The surface that this binder covers is largely helical, a patch of aromatic and aliphatic side chains interspersed with charged and polar ones. It belongs to an ORC1/DEAH AAA+ ATPase domain-containing protein from Chitinophaga.

Target sequence: MKPKKIAPQPWAMAETIVFNTLVAYFRDAQYYGNVFAVTGNAGCGKTFAAKWFAGENKSVYHLECAEYWNRKTFLEKLLLAIGEQQPGGNVAEMMDATVDALFQRETPLLIIDEADKLSDQVLYFFISFYNLLKGHCGIILMATPHLAQRIERGRRLKRKGYAEIFSRIGRRFIPLSAVSKKELAAICNANSISDEETITTVYHECEGDLRRVEREIHKRRRKNLQQQNN

Starting minibinder, 90 residues: MSFSSFSSEEIQRFQEAAQKRWEENPDGLSPEYREAAIAIAEVLVDQFSDRPKVSRRARRLLDILKKVKDAEEFFVVLLVLLSKLQKAAR

In silico complex, binder last:
Amino acid sequence: MKPKKIAPQPWAMAETIVFNTLVAYFRDAQYYGNVFAVTGNAGCGKTFAAKWFAGENKSVYHLECAEYWNRKTFLEKLLLAIGEQQPGGNVAEMMDATVDALFQRETPLLIIDEADKLSDQVLYFFISFYNLLKGHCGIILMATPHLAQRIERGRRLKRKGYAEIFSRIGRRFIPLSAVSKKELAAICNANSISDEETITTVYHECEGDLRRVEREIHKRRRKNLQQQNN
Amino acid sequence: MSFSSFSSEEIQRFQEAAQKRWEENPDGLSPEYREAAIAIAEVLVDQFSDRPKVSRRARRLLDILKKVKDAEEFFVVLLVLLSKLQKAAR
């Protein structure tokens, strides 16, 4: 007889304005080889939408950036995301390999997530990738609004590279909205929480951060399981 | 007379020299070096004109190289072009 321990239910996500907006830009970028930069607060659903889209569409490569990557590390991680088993060589060799691999795809898309974590030297590679891949490979930069502030400041101070980056992304950042209360209610409903008082509490406490919403939902599921077992 | 083709090894030596120059002065690109590097790149790209796929991609890189003003961008594009041609010469 198995123990009466019930595993937590999988987290489920409802379609939000952020999700639908991102999917529309991902499709546009993939189909036309367009380049966009999107900004949204941490937890707004950017990474979920990117992972979902990359899993549902061929030739879509999602790279989650980390701090302290140098140029070589960035290229190694990118080649691994594209499916290269043993990335190696110098920076130029890896860039050439990346470009060659992407030109072998019909409608490739690079989703560069957490782009605000990249150093200026690595972010500068965006200019090089744009020049080498323009018209063939779509590129989406995803970041918090700090990236937009950083690039705007660098442009005003006339720092090297910032005007070029801004030009390549179409001279604007696409802001993503916060999750509405209606959308949060839909997410809660999808996770078997329909009590309006609970939804209102989660909405106010989580402040649009879907990771906090997920934690609150798991916490309440765990509490309900304990009450059943007692 | 055989002025002809640069070998894979000769292209690699130029690539290595360009890499070293860039590493020693990342922001430096004299007009004299820029002009000489583009001239060499033109000769190298012409050497592959009988191989359409290589030539088309190499010509695109050469066109980009001629338009780039920034030193760091110039060296990145130059080194990518040379890597492609060095592989093609093997």
């Amino acid at each position: 007889m198995k123990p009466k321990k019930i595993a937590p239910q999988p987290w489920a996500m409802a379609e939000t304005i952020v999700f639908n907006t991102l999917v529309a830009y991902f499709r546009d970028a993939q189909y036309y080889g367009n380049v966009f930069a999107v900004t949204g607060n941490a937890g707004c659903g950017k990474t979920f939408a990117a992972k979902w889209f990359a899993g549902e569409n061929k030739s879509v490569y999602h790279l989650e950036c980390a701090e302290y990557w140098n140029r070589k590390t960035f290229l190694e991680k990118l080649l691994l995301a594209i499916g290269e088993q043993q990335p190696g060589g110098n920076v130029a060799e890896m860039m050439d390999a990346t470009v060659d691999a992407l030109f072998q795809r019909e409608t490739p898309l690079l989703i560069i997530d957490e782009a605000d974590k990249l150093s200026d030297q690595v972010l500068y590679f965006f200019i090089s990738f744009y020049n080498l891949l323009k018209g063939h490979c779509g590129i989406i930069l995803m970041a918090t609004p700090h990236l937009a502030q950083r690039i705007e400041r660098g442009r005003r101070l006339k720092r090297k590279g910032y005007a070029e980056i801004f030009s390549r992304i179409g001279r604007r950042f696409i802001p993503l909205s916060a999750v509405s209360k209606k959308e949060l209610a839909a997410i809660c409903n999808a996770n078997s929480i329909s009590d309006e008082e609970t939804i209102t509490t989660v909405y106010h406490e989580c402040e649009g951060d879907l990771r906090r919403v997920e934690r609150e939902i798991h916490k309440r599921r765990r509490k309900n399981l304990q009450q059943q077992n007692n | 007379m055989s002025f002809s083709s640069f070998s894979s090894e000769e292209i690699q030596r130029f690539q290595e020299a360009a890499q070293k120059r860039w590493e020693e002065n990342p922001d430096g690109l004299s007009p004299e070096y820029r002009e000489a590097a583009i001239a060499i790149a033109e000769v190298l790209v012409d050497q592959f004109s009988d191989r359409p796929k290589v030539s088309r991609r190499a010509r695109r890189l050469l066109d980009i190289l001629k338009k780039v003003k920034d030193a760091e961008e110039f060296f990145v594009v130059l080194l990518v072009l040379l890597s492609k041609l060095q592989k093609a010469a093997r």

All structures and binding effects described here come from computation, not experiment. At the outset, the binder's fourth helix runs from target R71 and Y124 to target D96 and D100, while its third helix lies against target F103 and N131. Each design is made from the running best and compared with it.

The first design carries E73A, shortening a fourth-helix glutamate that rests against target Y124 and I127. With E73A in place, the binder is predicted to underperform the running best. No reliable bound arrangement emerges, so it can only be inferred that alanine is too small or too nonpolar to replace glutamate here. Binder E73 stays.

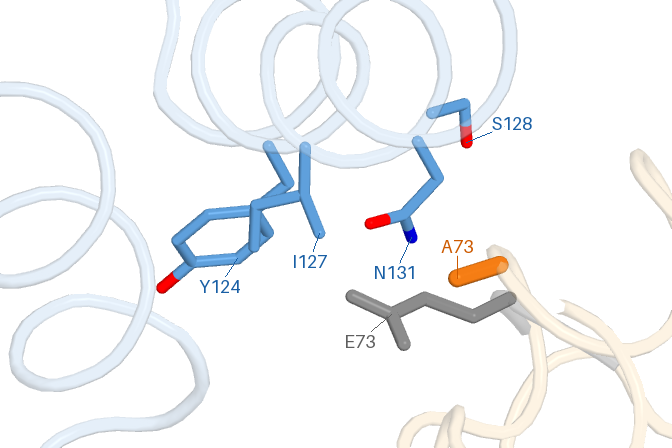
E73A beside target Y124, I127, S128 and N131, with the old side chain gray, the new one orange and target residues blue. These views use one predicted model apiece and draw its polar contacts as dashes; the text counts only contacts that most of the models share.

Farther along that helix, S83A replaces a serine that grazes target A92, E93 and D96. Predicted binding improves, and this design becomes the running best. The alanine settles against target A92 and E93, probably because a methyl group fits this close approach without burying a hydroxyl. The gain comes despite lost contacts elsewhere, including the salt bridge from binder D70 to target K160.

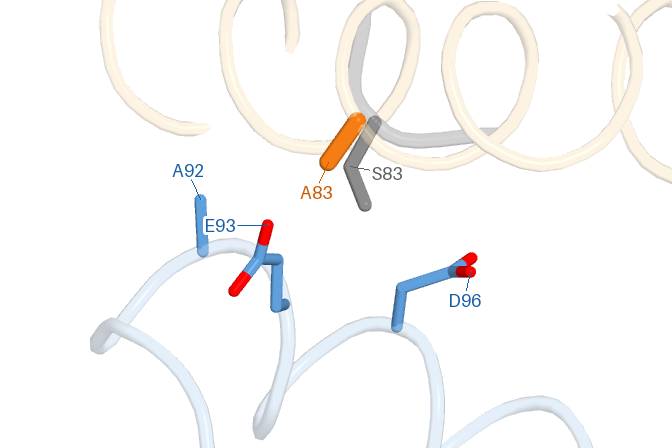
S83A with target A92, E93 and D96.

The next design pairs S2N, near the amino terminus and without steady target contact, with V76I, at a fourth-helix valine touching target M95. The variant is predicted to be affinity-enhancing, and both substitutions are carried forward. Binder N2 remains free, I76 still meets target M95, and binder E72 now leans on target K160. The contacts do not reveal which substitution is responsible.

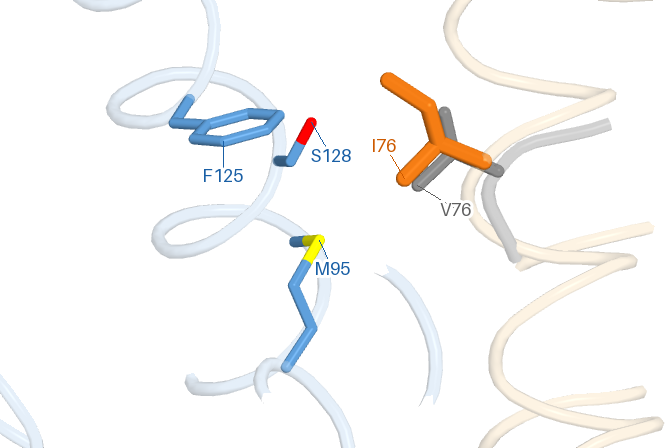
V76I with target M95, F125 and S128.

D27G removes a loop aspartate that lies against target K160 and forms a salt bridge with it. The variant's computed affinity comes out behind that of the running best, and the design is set aside. Glycine makes no lasting contact, and binder E73 loses its hydrogen bond to target S128. Binder D70 pairs with target K160 and binder V80 reaches target A92, apparently without making up the loss in this setting.

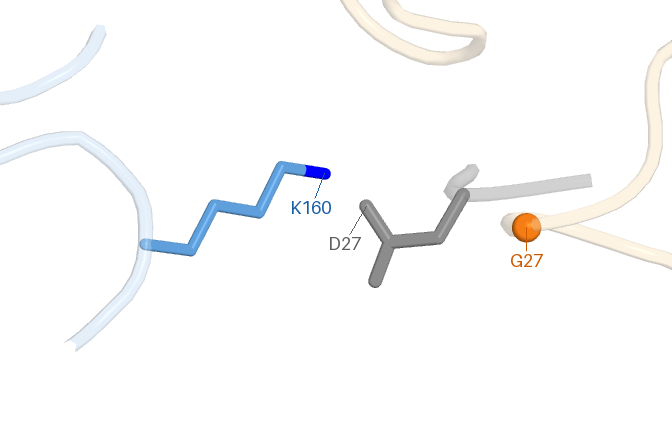
D27G with target K160.

G28K and D70T alter loop positions of the binder, where G28 has no regular partner and D70 only brushes target K160. The modelled association is disfavored relative to the running best, and neither substitution is kept. K28 finds no partner, T70 skims target E164, and binder E73 trades target S128 for a salt bridge with target R168. Losing glycine's flexibility or aspartate's charge could matter, but the effects cannot be separated.

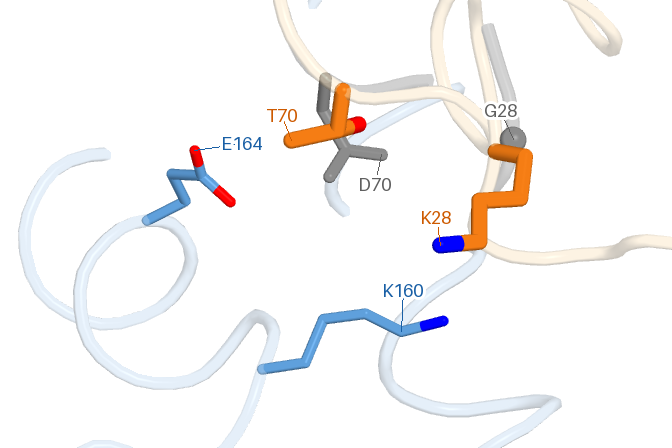
D70T and G28K with target K160 and E164.

I64V trims a third-helix isoleucine resting on target N131 and L132, while E72R reverses the charge of a fourth-helix glutamate paired with target R71 and K160. With both in place, the binder is expected to underperform the running best by a wide margin. V64 retains only target N131, and R72 touches target K160 with the salt bridges gone. A positive charge among positive neighbors is a plausible cause, though the smaller valine may contribute. Both are dropped.

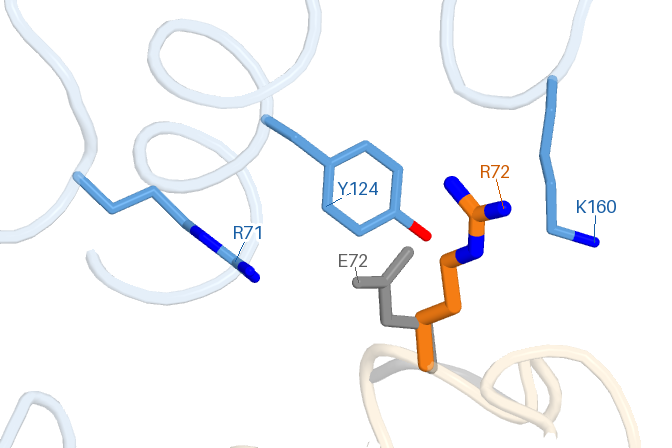
E72R with target R71, Y124 and K160.

Q19L, at a first-helix glutamine with no steady partner, is combined with D27G, which again removes the aspartate paired with target K160. Computed binding improves, and both substitutions enter the running best. L19 lies against target N90, G27 only grazes target K160, and the binder shifts. Binder Q15 now hydrogen-bonds to target N90 and touches target A92, and binder W22 meets target F125. In the third helix, R60 lets go of the target and I64 leaves target N131.

Because D27G alone fares worse on the same background, the gain points to Q19L, at least in this pairing. Leucine probably helps seat the first helix against the target.

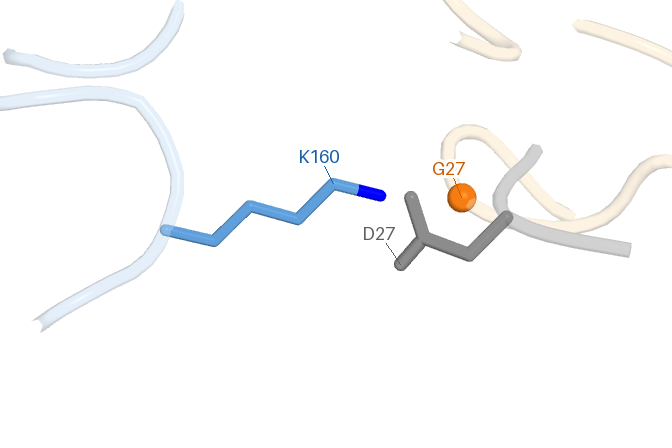
D27G, from the design that includes Q19L, with target K160.

R60Y places an aromatic ring at a third-helix position whose arginine now has no stable contact. The variant is predicted to be affinity-preserving and is not adopted. Tyrosine also fails to engage, which suggests that the position contributes little in the shifted arrangement.

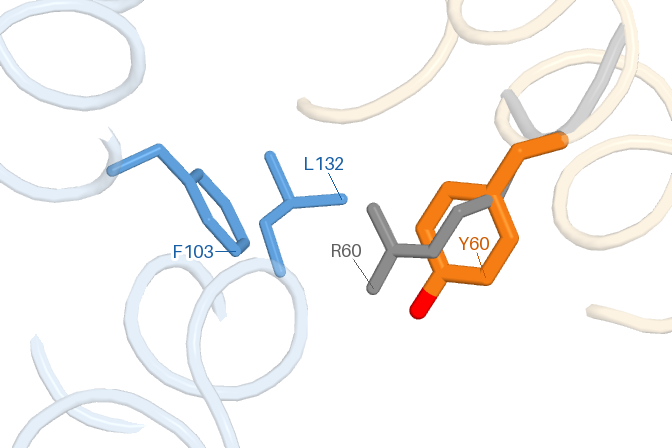
R60Y with target F103 and L132.

D70R reverses the charge of the loop aspartate that now hydrogen-bonds to target Y124. Its modelled affinity comes out about even with the running best, which keeps D70. The arginine lies against target E164 and forms a salt bridge with it, so one polar interaction seems to replace another of similar worth.

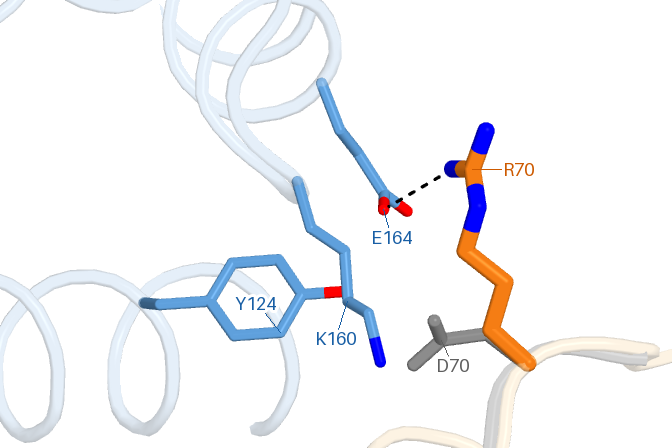
D70R with target Y124, K160 and E164.

R57F replaces a third-helix arginine that leans on target F103. For this binder, the predicted association is on par with the running best, and R57 stays. The phenylalanine touches target V99 as well as F103, and binder R60 hydrogen-bonds to the backbone of target L132. Arginine's long side chain may already cover this nonpolar spot adequately.

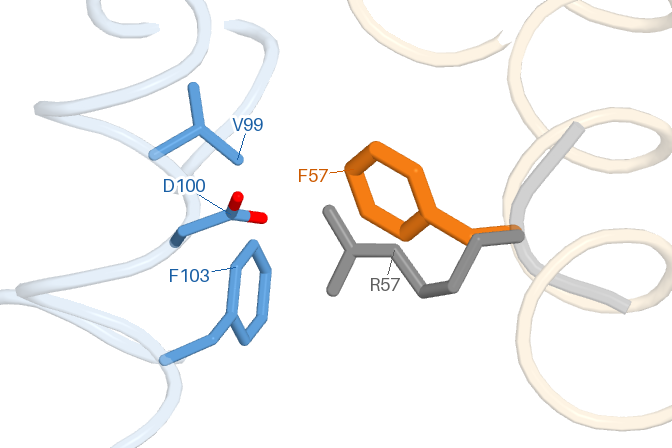
R57F with target V99, D100 and F103.

K84R exchanges a fourth-helix lysine that lies along target D96 and forms salt bridges with target D96 and D100. With K84R in place, the binder roughly matches the running best in predicted affinity, and lysine is retained. Arginine makes the same contacts, although binder K87 loses its bridge to target D100. Either positive side chain appears to suit this acidic patch.

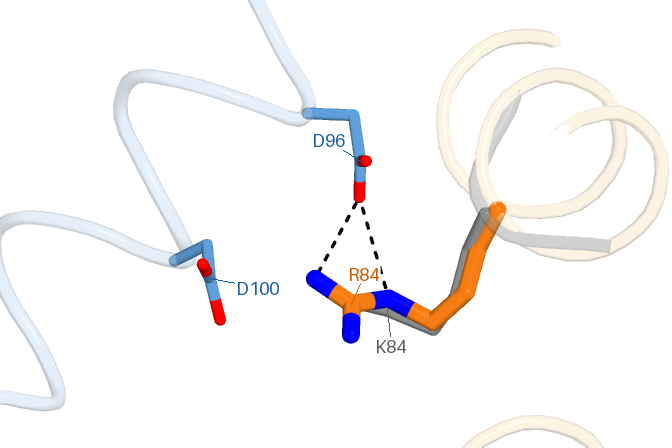
K84R with target D96 and D100.

E72W and K84M make both ends of the fourth helix less polar. Binder E72 pairs with target R71 and touches target Y124, while binder K84 bridges target D96 and D100. Predicted binding is sharply reduced, and the design is discarded. No dependable placement of the binder is found, so new contacts cannot be assigned. Removing complementary charges at both ends is a likely cause, with each substitution's share unknown.

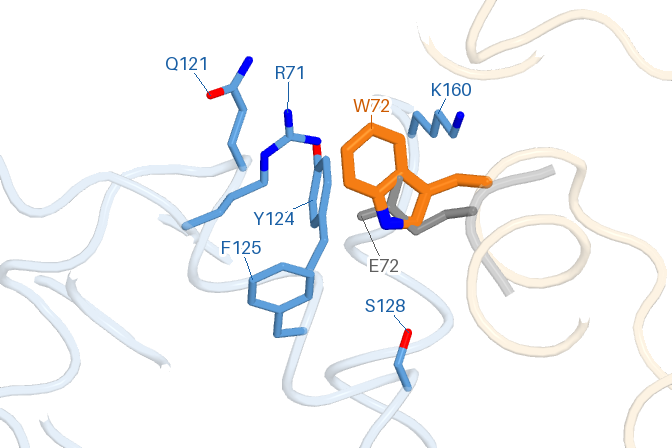
E72W with target R71, Y124, F125 and K160.

I76V returns valine to a fourth-helix position where isoleucine nestles among target M95, F125, S128 and F129. The variant is computed to be affinity-preserving, and the running best keeps I76. Valine loses target S128 but holds the hydrophobic partners, and the backbone of binder G27 gains a hydrogen bond to target K160. Either branched side chain seems sufficient for the pocket in this arrangement.

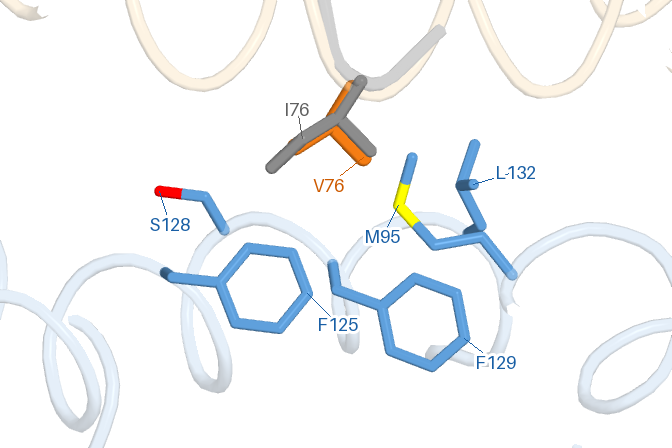
I76V with target M95, F125, S128 and F129.

I76A shortens the same isoleucine further and comes with E72R, at the glutamate paired with target R71. The expected affinity comes out far behind the running best, and neither substitution is kept. R72 still touches target Y124 but has no salt bridge, and A76 scarcely reaches target M95 and S128. Binder W22 and L79 lose target R71 and M95 respectively, and binder D70 sits near the like-charged target E164. Charge repulsion and an underfilled pocket may both contribute.

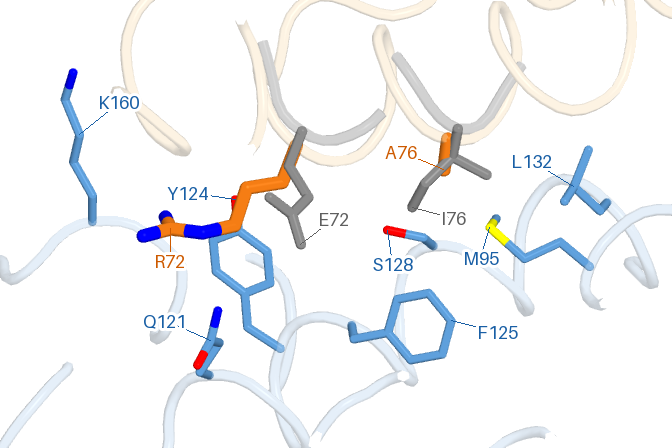
I76A and E72R with target M95, Y124, F125 and S128.

I64V, at an isoleucine that now only skims target L132, is joined by E72M, at the glutamate that engages target R71 and Y124. The modelled association is strongly disfavored relative to the running best, which stands. The binder has no trustworthy bound position. Since methionine is neutral, the result suggests that losing the glutamate is costly even without charge reversal, although a contribution from I64V cannot be excluded.

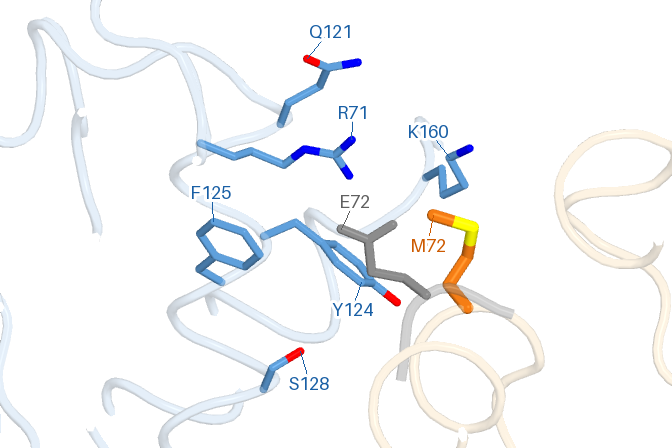
E72M with target R71, Y124, F125 and K160.

The best design overall carries S2N, Q19L, D27G, V76I and S83A. It is predicted to bind far better than the starting design, and its interface is modelled with confidence.

Final sequence: MNFSSFSSEEIQRFQEAALKRWEENPGGLSPEYREAAIAIAEVLVDQFSDRPKVSRRARRLLDILKKVKDAEEFFIVLLVLLAKLQKAAR

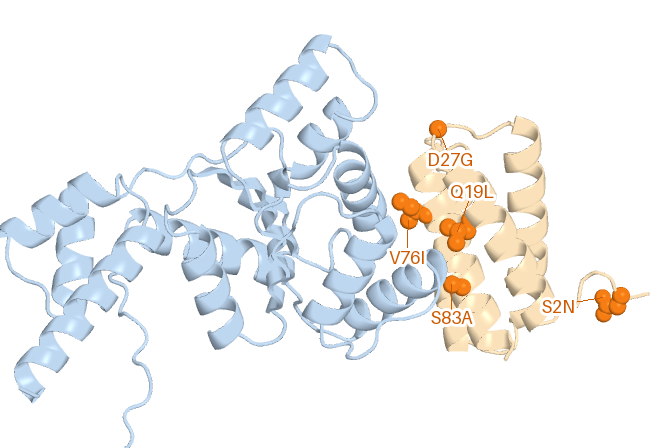
The whole final complex, with the target pale blue, the binder pale orange and side chains that differ from the start as orange spheres.

The predictions favor a binder whose fourth helix has a nonpolar middle and ends that complement the target's charges. In the middle, isoleucine or valine at binder position 76 fills the pocket of target M95, F125 and F129, with binder L79 and V80 also covering target M95. Alanine is preferred to serine at position 83, against target A92 and E93. At one end, binder E72 pairs with target R71 and binder E73 hydrogen-bonds to target N131. At the other, lysine or arginine at position 84 joins binder K87 opposite target D96 and D100. The first helix extends the interface, with L19 and Q15 on target N90 and W22 against target R71 and F125.

The predictions disfavor alanine at binder position 73, the G28K and D70T pair, and D27G without Q19L. Every design that replaces E72 fares far worse, so that glutamate is best kept, although it is never changed alone. The peripheral substitutions R57F, R60Y and D70R are tolerated but bring no predicted gain, even where they make new contacts.